A binder for this site had to cover exposed hydrophobic side chains on several helices while also accommodating the lysines, arginines and glutamates around them. The target was a DNA-binding helix-turn-helix protein from Leptospira, possibly just one domain of it. All structures and binding effects here were computational predictions, with no experiments behind them.

Target sequence: MRASKKKESEKNVGFPERFRNLRLQKNLSQDELSKLVGIHANHLGRYERGLSKPSAETLQKLAEALDVSSDFLMAGASEDFAKAKFEDKDLLRMFQEIEKFPAEEKETIKKVLDAFLTKRKVQELSRA

Starting binder, a 77-residue minibinder: SRAAEEFVEALRRALRDPSIPEEVKEKAEEVLEEADGDPERVFFISMEIARRSPPGSRARAIGLALALVGYLFAKSQ

Folding the sequences together gives this model.
């Protein structure tokens, strides 16, 4: 049964609620988002009510319009962040961009990462 | 939550490194406050900061660095 209830929506962080929340955060109506991505508005309403799921192609268009990865939009960050993959291709694109940064800015990124990873390693050794 | 407390502690310890520019420390604290210490929220807020910032800019670099830190911690959970 695919019932939508107030209590259920407060405790269930699934695609329909996540999609609606992301759309509202961008101050977009269903009609405005439908025009932006070229999808009929009644389909968006069905997605938000949990009555249907978008195809992979449609999901990608929606994710781009909402400025999130398609994996985040479908799977979410709260339950499956590690499983939903910030995909290898997304990480690769980030590193490719970083390679083009001025050397000073690349050093800033390296310093933050090195410091954070060092502190994490010390924490892990302390627990062992 | 414990994971958020551990993340905040680890990030703040890292930011005490004197080689970290003060601007990075200030931006990290702003992001931590907005994220309520949640590493997943840090990732998404920081990615948004980077996306809105000019390519190769300092703001974009800081955003990407914070996003990577949030991602790496969340993935290790």
């Amino acid at each position: 049964m695919r019932a939508s209830k107030k209590k259920e929506s407060e405790k269930n962080v699934g695609f329909p609620e996540r999609f609606r929340n992301l759309r509202l955060q961008k101050n977009l109506s269903q009609d405005e988002l439908s025009k932006l991505v070229g999808i009929h508005a009644n389909h968006l309403g069905r997605y938000e009510r949990g009555l249907s799921k978008p195809s992979a192609e449609t999901l990608q268009k929606l994710a781009e319009a909402l400025d999130v990865s398609s994996d985040f939009l479908m799977a979410g960050a709260s339950e499956d962040f590690a499983k939903a993959k910030f995909e290898d291709k997304d990480l690769l694109r980030m590193f490719q961009e970083i390679e083009k940064f001025p050397a000073e800015e690349k050093e800033t990124i390296k310093k933050v990462l090195d410091a954070f990873l060092t502190k994490r390693k010390v924490q892990e050794l302390s627990r062992a | 939550s414990r994971a958020a407390e551990e993340f905040v502690e680890a990030l703040r310890r890292a930011l005490r490194d004197p080689s970290i520019p003060e601007e990075v420390k200030e931006k990290a604290e702003e992001v931590l406050e907005e994220a309520d210490g949640d590493p997943e929220r840090v990732f998404f807020i920081s990615m948004e900061i980077a996306r809105r910032s000019p390519p190769g800019s300092r703001a974009r670099a800081i955003g990407l660095a914070l996003a990577l830190v949030g991602y790496l911690f969340a993935k290790s959970q």

Each mutant was compared with the parent sequence, meaning the best design up to that point.

Leu68→Ser, in the binder's fourth helix, was predicted to destabilize the complex severely. The leucine had rested against target Met94 and Leu113, whereas the serine mutant had no reliable bound structure. A small polar side chain probably left that greasy patch unfilled.

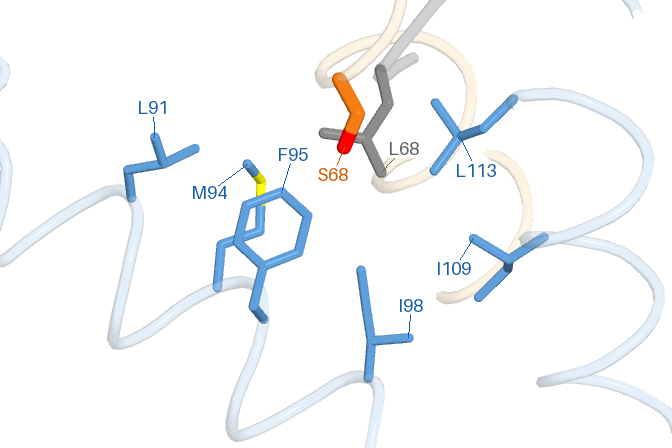
Leu68→Ser near target Met94, Phe95 and Leu113, with the old side chain gray, the new one orange and target residues blue. In every panel, a dashed line is a polar contact in that particular model; the description keeps to bonds found in a majority of the models.

With Ala65→Ser, one turn earlier, computed binding went down. The alanine methyl had sat against target Ile109 and Val112, and the mutant could not be placed with confidence. Presumably these hydrocarbon neighbors offered nothing to repay the cost of burying a hydroxyl.

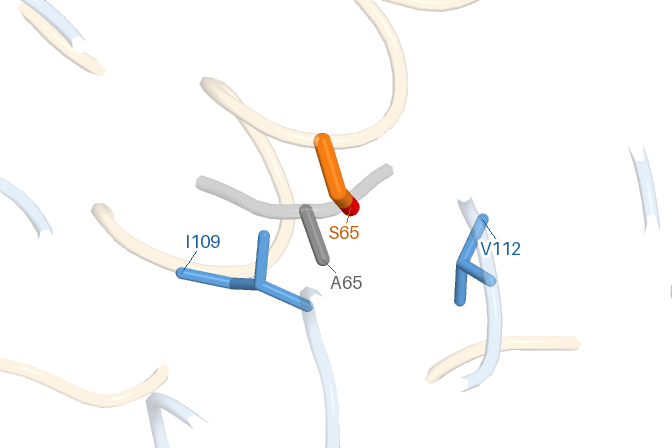
Ala65→Ser beside target Ile109 and Val112.

Leu68→Phe weakened the modelled interaction, though less than serine had. Again no dependable arrangement emerged to replace leucine's contacts with target Met94 and Leu113. The two results suggested that this pocket needed both hydrophobicity and the proper shape, which a rigid ring matched poorly.

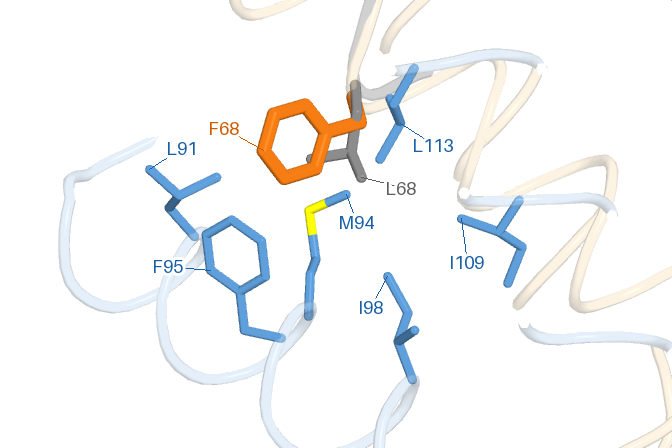
Leu68→Phe among target Leu91, Met94, Phe95 and Leu113.

Val69→Thr, also in helix 4, was predicted to be helpful and was carried forward. Threonine has nearly the shape of valine and kept its contact with target Phe116, while binder Pro21 newly reached target Thr108. A subtle reseating may have mattered, but the contacts showed no specific job for the hydroxyl.

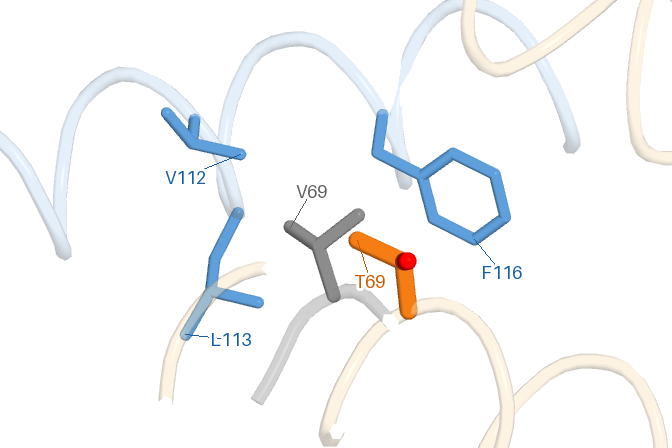
Val69→Thr with target Val112, Leu113 and Phe116.

Computed binding fell sharply with Arg51→Val in helix 3. The arginine had no consistent partner on the target, yet the mutant lacked a credible binding mode, so lost contacts did not explain the result. Valine's β-branch is unfavorable in helices and may have disturbed the binder itself.

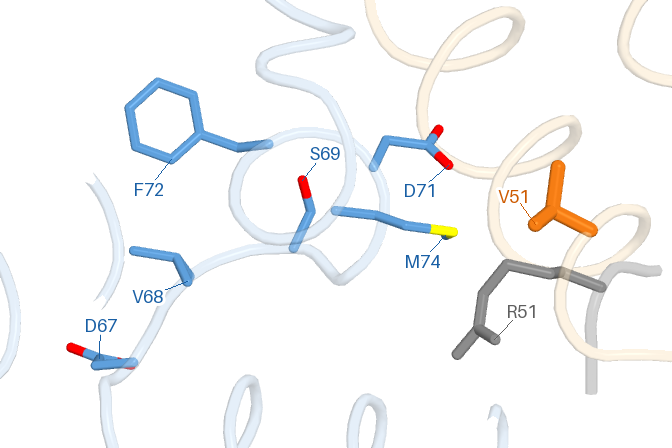
Arg51→Val near target Asp67, Ser69 and Phe72.

Arg51→Gln was predicted to be harmless, and the parent sequence stayed. Where arginine had made no lasting contact, glutamine formed a backbone-mediated hydrogen bond with target Ser69. Binder Arg52 also engaged target Ser69 and Phe72, and binder Met47 met target Phe81, all without net benefit. The positive charge thus seemed dispensable, provided the replacement was long, polar or comfortable in a helix.

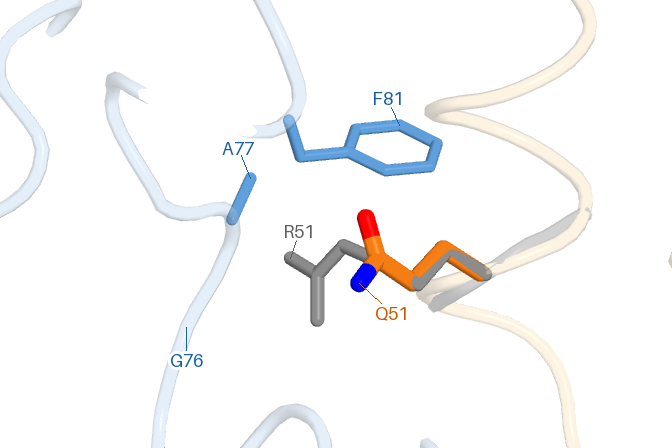
Arg51→Gln with target Gly76, Ala77 and Phe81, the old binder overlaid on the new pose.

Ala61→Ile, in helix 4, made the modelled interaction much weaker. Alanine had fitted against target Phe101 and Ile109, but the isoleucine mutant gave no trustworthy complex. There was probably too little room for a larger side chain, however hydrophobic.

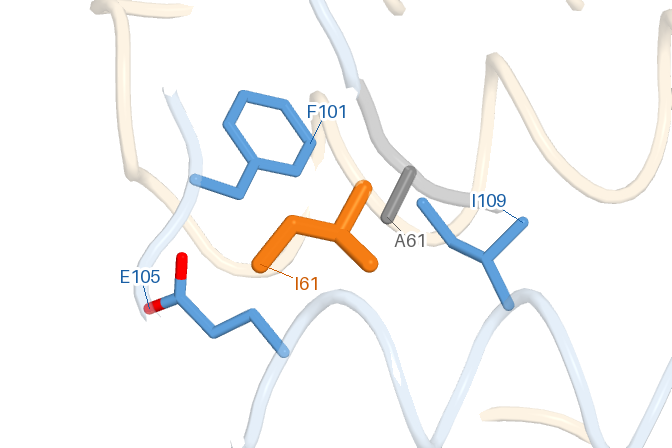
Ala61→Ile facing target Phe101, Glu105 and Ile109.

Arg13→Ala, in helix 1, was predicted to stabilize the complex, and this mutant became the parent sequence. Both side chains touched target Lys119, so alanine preserved the contact while removing a positive charge beside another. Binder Glu6 also gained a salt bridge to target Arg120. Relief of repulsion along this basic stretch was a plausible cause.

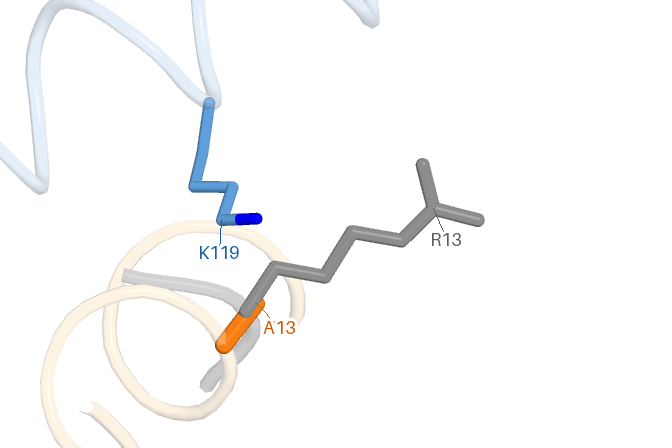
Arg13→Ala next to target Lys119.

Ser76→Asp, at the end of helix 4, left computed binding about level and was not kept. The serine's hydrogen bond to target Arg120 became a salt bridge, but the new carboxylate also lay close to target Glu124. Attraction and repulsion may have cancelled.

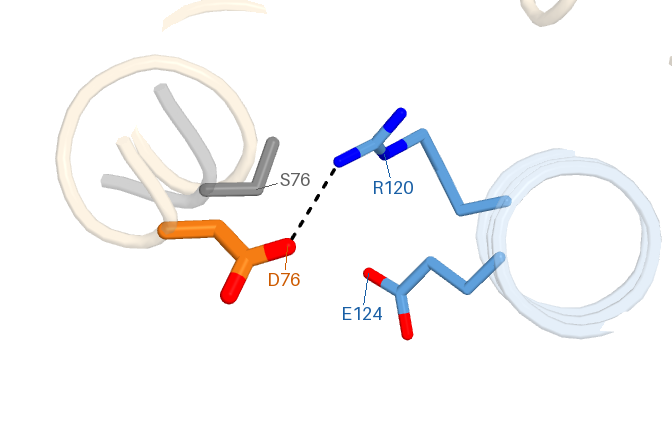
Ser76→Asp with target Arg120 and Glu124.

The modelled interaction was essentially unchanged by Arg52→Met in helix 3. Methionine leaned on target Phe72, where the parent's arginine had no regular partner. This hydrophobic contact was perhaps too peripheral to count, and the arginine stayed.

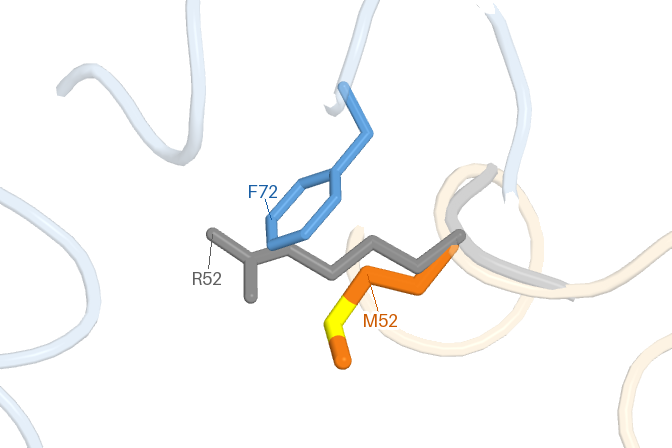
Arg52→Met near target Phe72, the old binder superposed on the new pose.

Glu40→Phe, near the start of helix 3, was likewise predicted to be neutral and was set aside. The glutamate had lain against target Glu79, a like charge, while the ring contacted target Phe86. That looked like a good chemical trade, and the contacts did not reveal why it brought no gain.

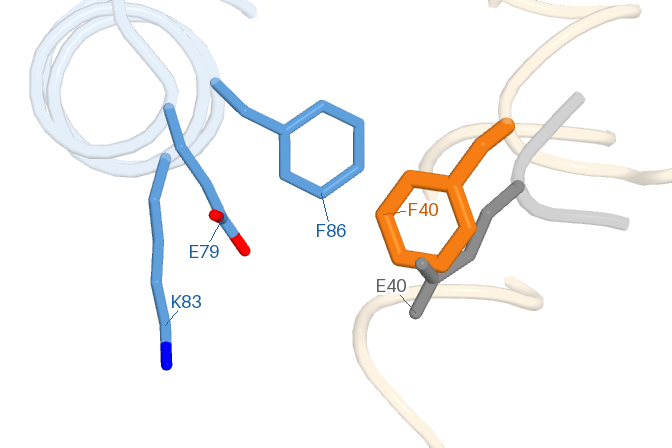
Glu40→Phe with target Glu79, Lys83 and Phe86.

Ala10→Gln in helix 1 and Ser19→Tyr in the following loop were together predicted to be harmful. Glutamine kept alanine's contacts with target Phe116 and Arg120, reached Lys119 and hydrogen-bonded to the Phe116 backbone. Tyrosine lay on target Lys111, as serine had. However, binder Glu6 lost its salt bridge to target Arg120, and both Glu6 and Glu9 lost hydrogen bonds to target Gln123. Added bulk may have displaced helix 1, though neither change could be blamed individually.

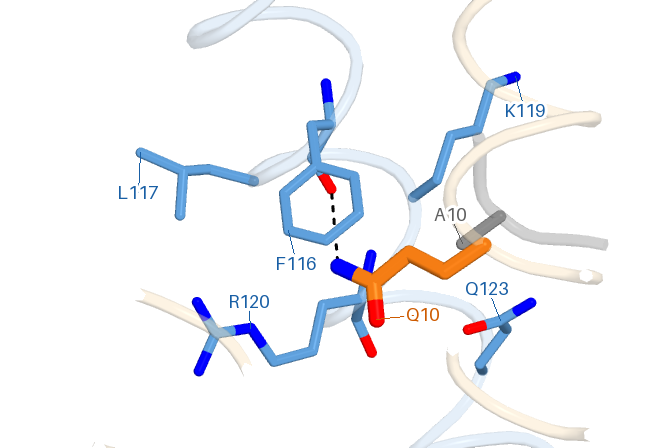
Ala10→Gln among target Phe116, Lys119, Arg120 and Gln123.

Arg2→Phe, at the beginning of helix 1, made little difference to computed binding and was not adopted. It removed a positive charge near target Arg127, but the ring only grazed that residue, and binder Pro21 lost touch with target Thr108. Repulsion may have cost little at this end of the helix.

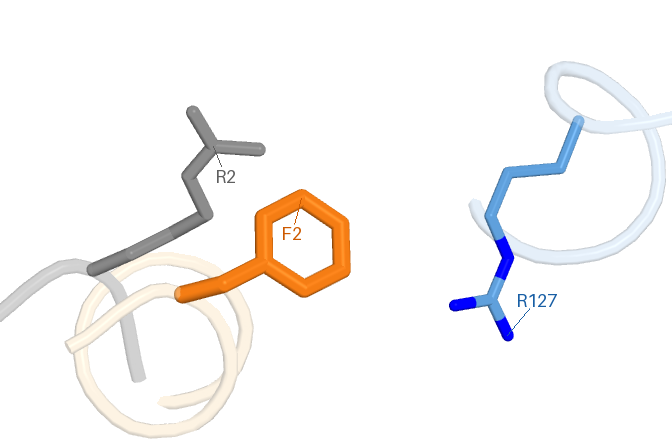
Arg2→Phe near target Arg127.

Combining Glu33→Ala in helix 2 with Glu48→Trp in helix 3 was predicted to be harmless, leaving the parent sequence in place. Neither glutamate had held a target contact, nor did the alanine, and the tryptophan merely brushed target Leu22 and Phe72. Binder Arg51 gained a salt bridge to target Asp67, but these fringe contacts apparently added little.

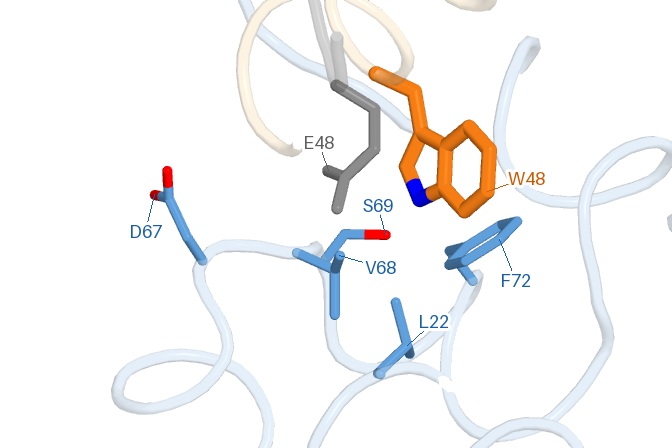
Glu48→Trp near target Leu22, Asp67 and Phe72.

Ala61→Trp was predicted to destabilize the complex strongly. The indole retained alanine's neighbors, target Phe101 and Ile109, and added Glu105 and Thr108. Binder Glu9 gained a salt bridge to target Lys119, but binder Ser19, Ile20 and Pro21 lost their contacts with target Lys111 and Thr108. The ring seemed to have wedged that loop away, consistent with the size limit suggested by isoleucine.

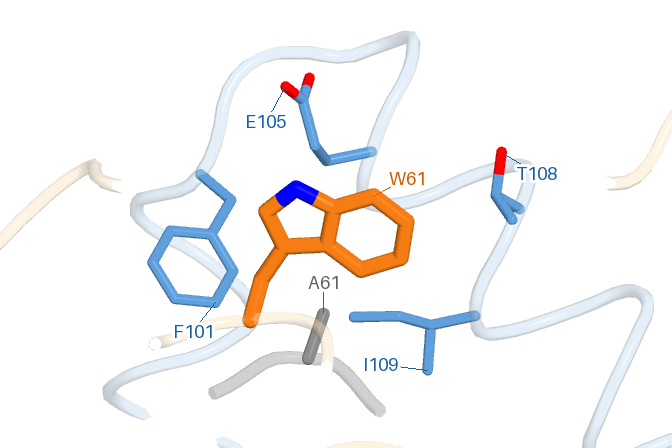
Ala61→Trp against target Phe101, Glu105, Thr108 and Ile109.

The modelled interaction got stronger with Glu40→Ile plus Leu64→Met, and both entered the parent sequence. Position 40 traded its proximity to target Glu79 for contacts with Ala77 and Asp80. In helix 4, methionine kept leucine's contacts with target Met94 and Phe101 and extended to Glu97 and Ile98, plausibly because its flexible chain could follow the surface. Binder Arg2, Phe44 and Tyr71 also picked up target Gln25, Ala84 and Phe81, respectively. Credit belonged to the pair, and the earlier Glu40→Phe result suggested that removing the charge was not enough by itself.

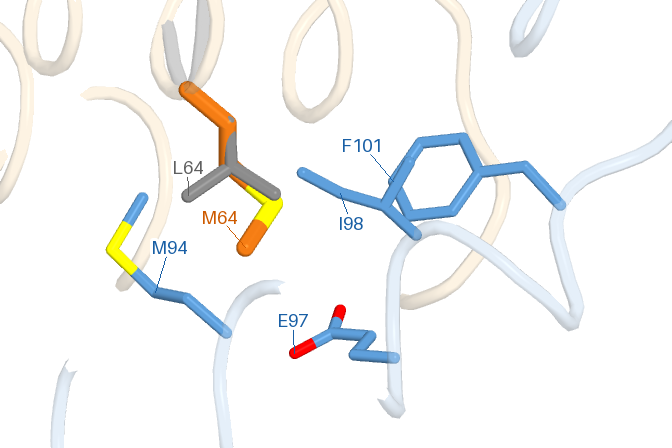
Leu64→Met with target Met94, Glu97, Ile98 and Phe101, the old binder overlaid on the new pose.

Ser57→Asp, in the loop before helix 4, sent computed binding down. Serine had only skimmed target Phe101, and aspartate found no stable partner. The binder shifted, gaining contacts that included a salt bridge from its Glu34 to target Arg18, while its Arg2, Leu15 and Ser19 let go of target Gln25, Val112 and Lys111. The nearby acidic face of the target may have repelled the new charge, although no direct clash appeared.

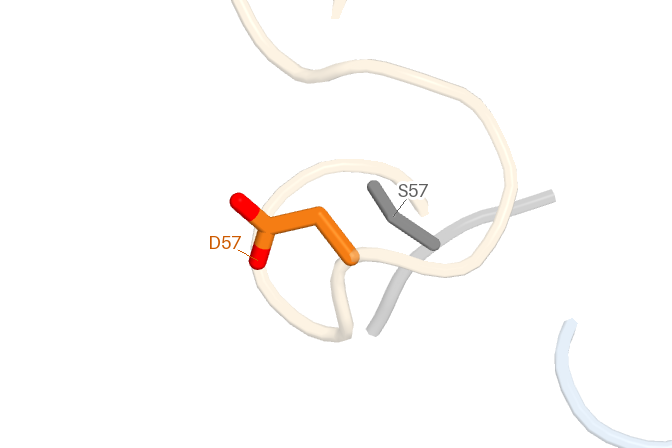
Ser57→Asp, the old binder superposed on the new pose, with no target residue close enough to be drawn.

The best design overall therefore carried Arg13→Ala, Glu40→Ile, Leu64→Met and Val69→Thr. Its interface was modelled with confidence, and its predicted binding was far better than that of the starting binder.

Final sequence: SRAAEEFVEALRAALRDPSIPEEVKEKAEEVLEEADGDPIRVFFISMEIARRSPPGSRARAIGMALALTGYLFAKSQ

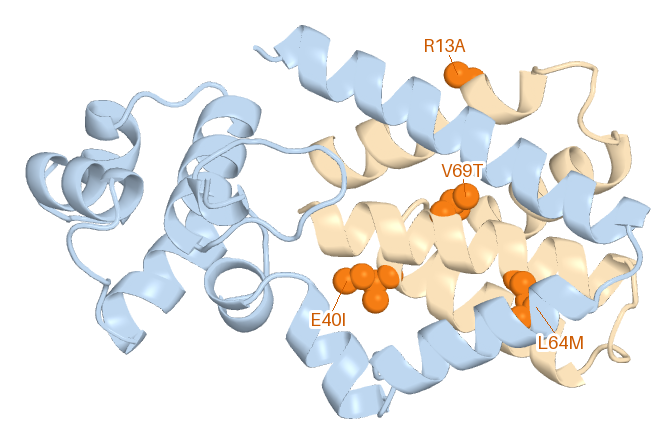
The whole final complex, with the target pale blue, the binder pale orange and the changed side chains as orange spheres.

For this target, the predictions favored a closely fitted, largely hydrophobic helix 4. That meant a small alanine at binder position 61 against target Phe101 and Ile109, another at 65 against Ile109 and Val112, and leucine at 68 against Met94, Phe95 and Leu113. Threonine was preferred at 69 beside target Phe116, and methionine at 64 did well in combination with isoleucine at 40. Binder Phe7, Leu11 and Phe73 also covered target Phe116, while binder Phe43, Phe44 and Tyr71 covered target Phe81, although these positions were never varied.

Around that core, the models favored complementary charges: binder Glu6 toward target Arg120 and Arg127, binder Arg58 and Arg60 toward target Glu104, Glu105 and Glu97, and a small neutral residue at 13 opposite target Lys119. They argued against bulk at 61, serine at 65 or 68, phenylalanine at 68, valine at 51, aspartate at 57, and enlarging 10 and 19 together. Extra contacts at the edges generally brought no predicted gain, and were a poor trade when existing ones were lost.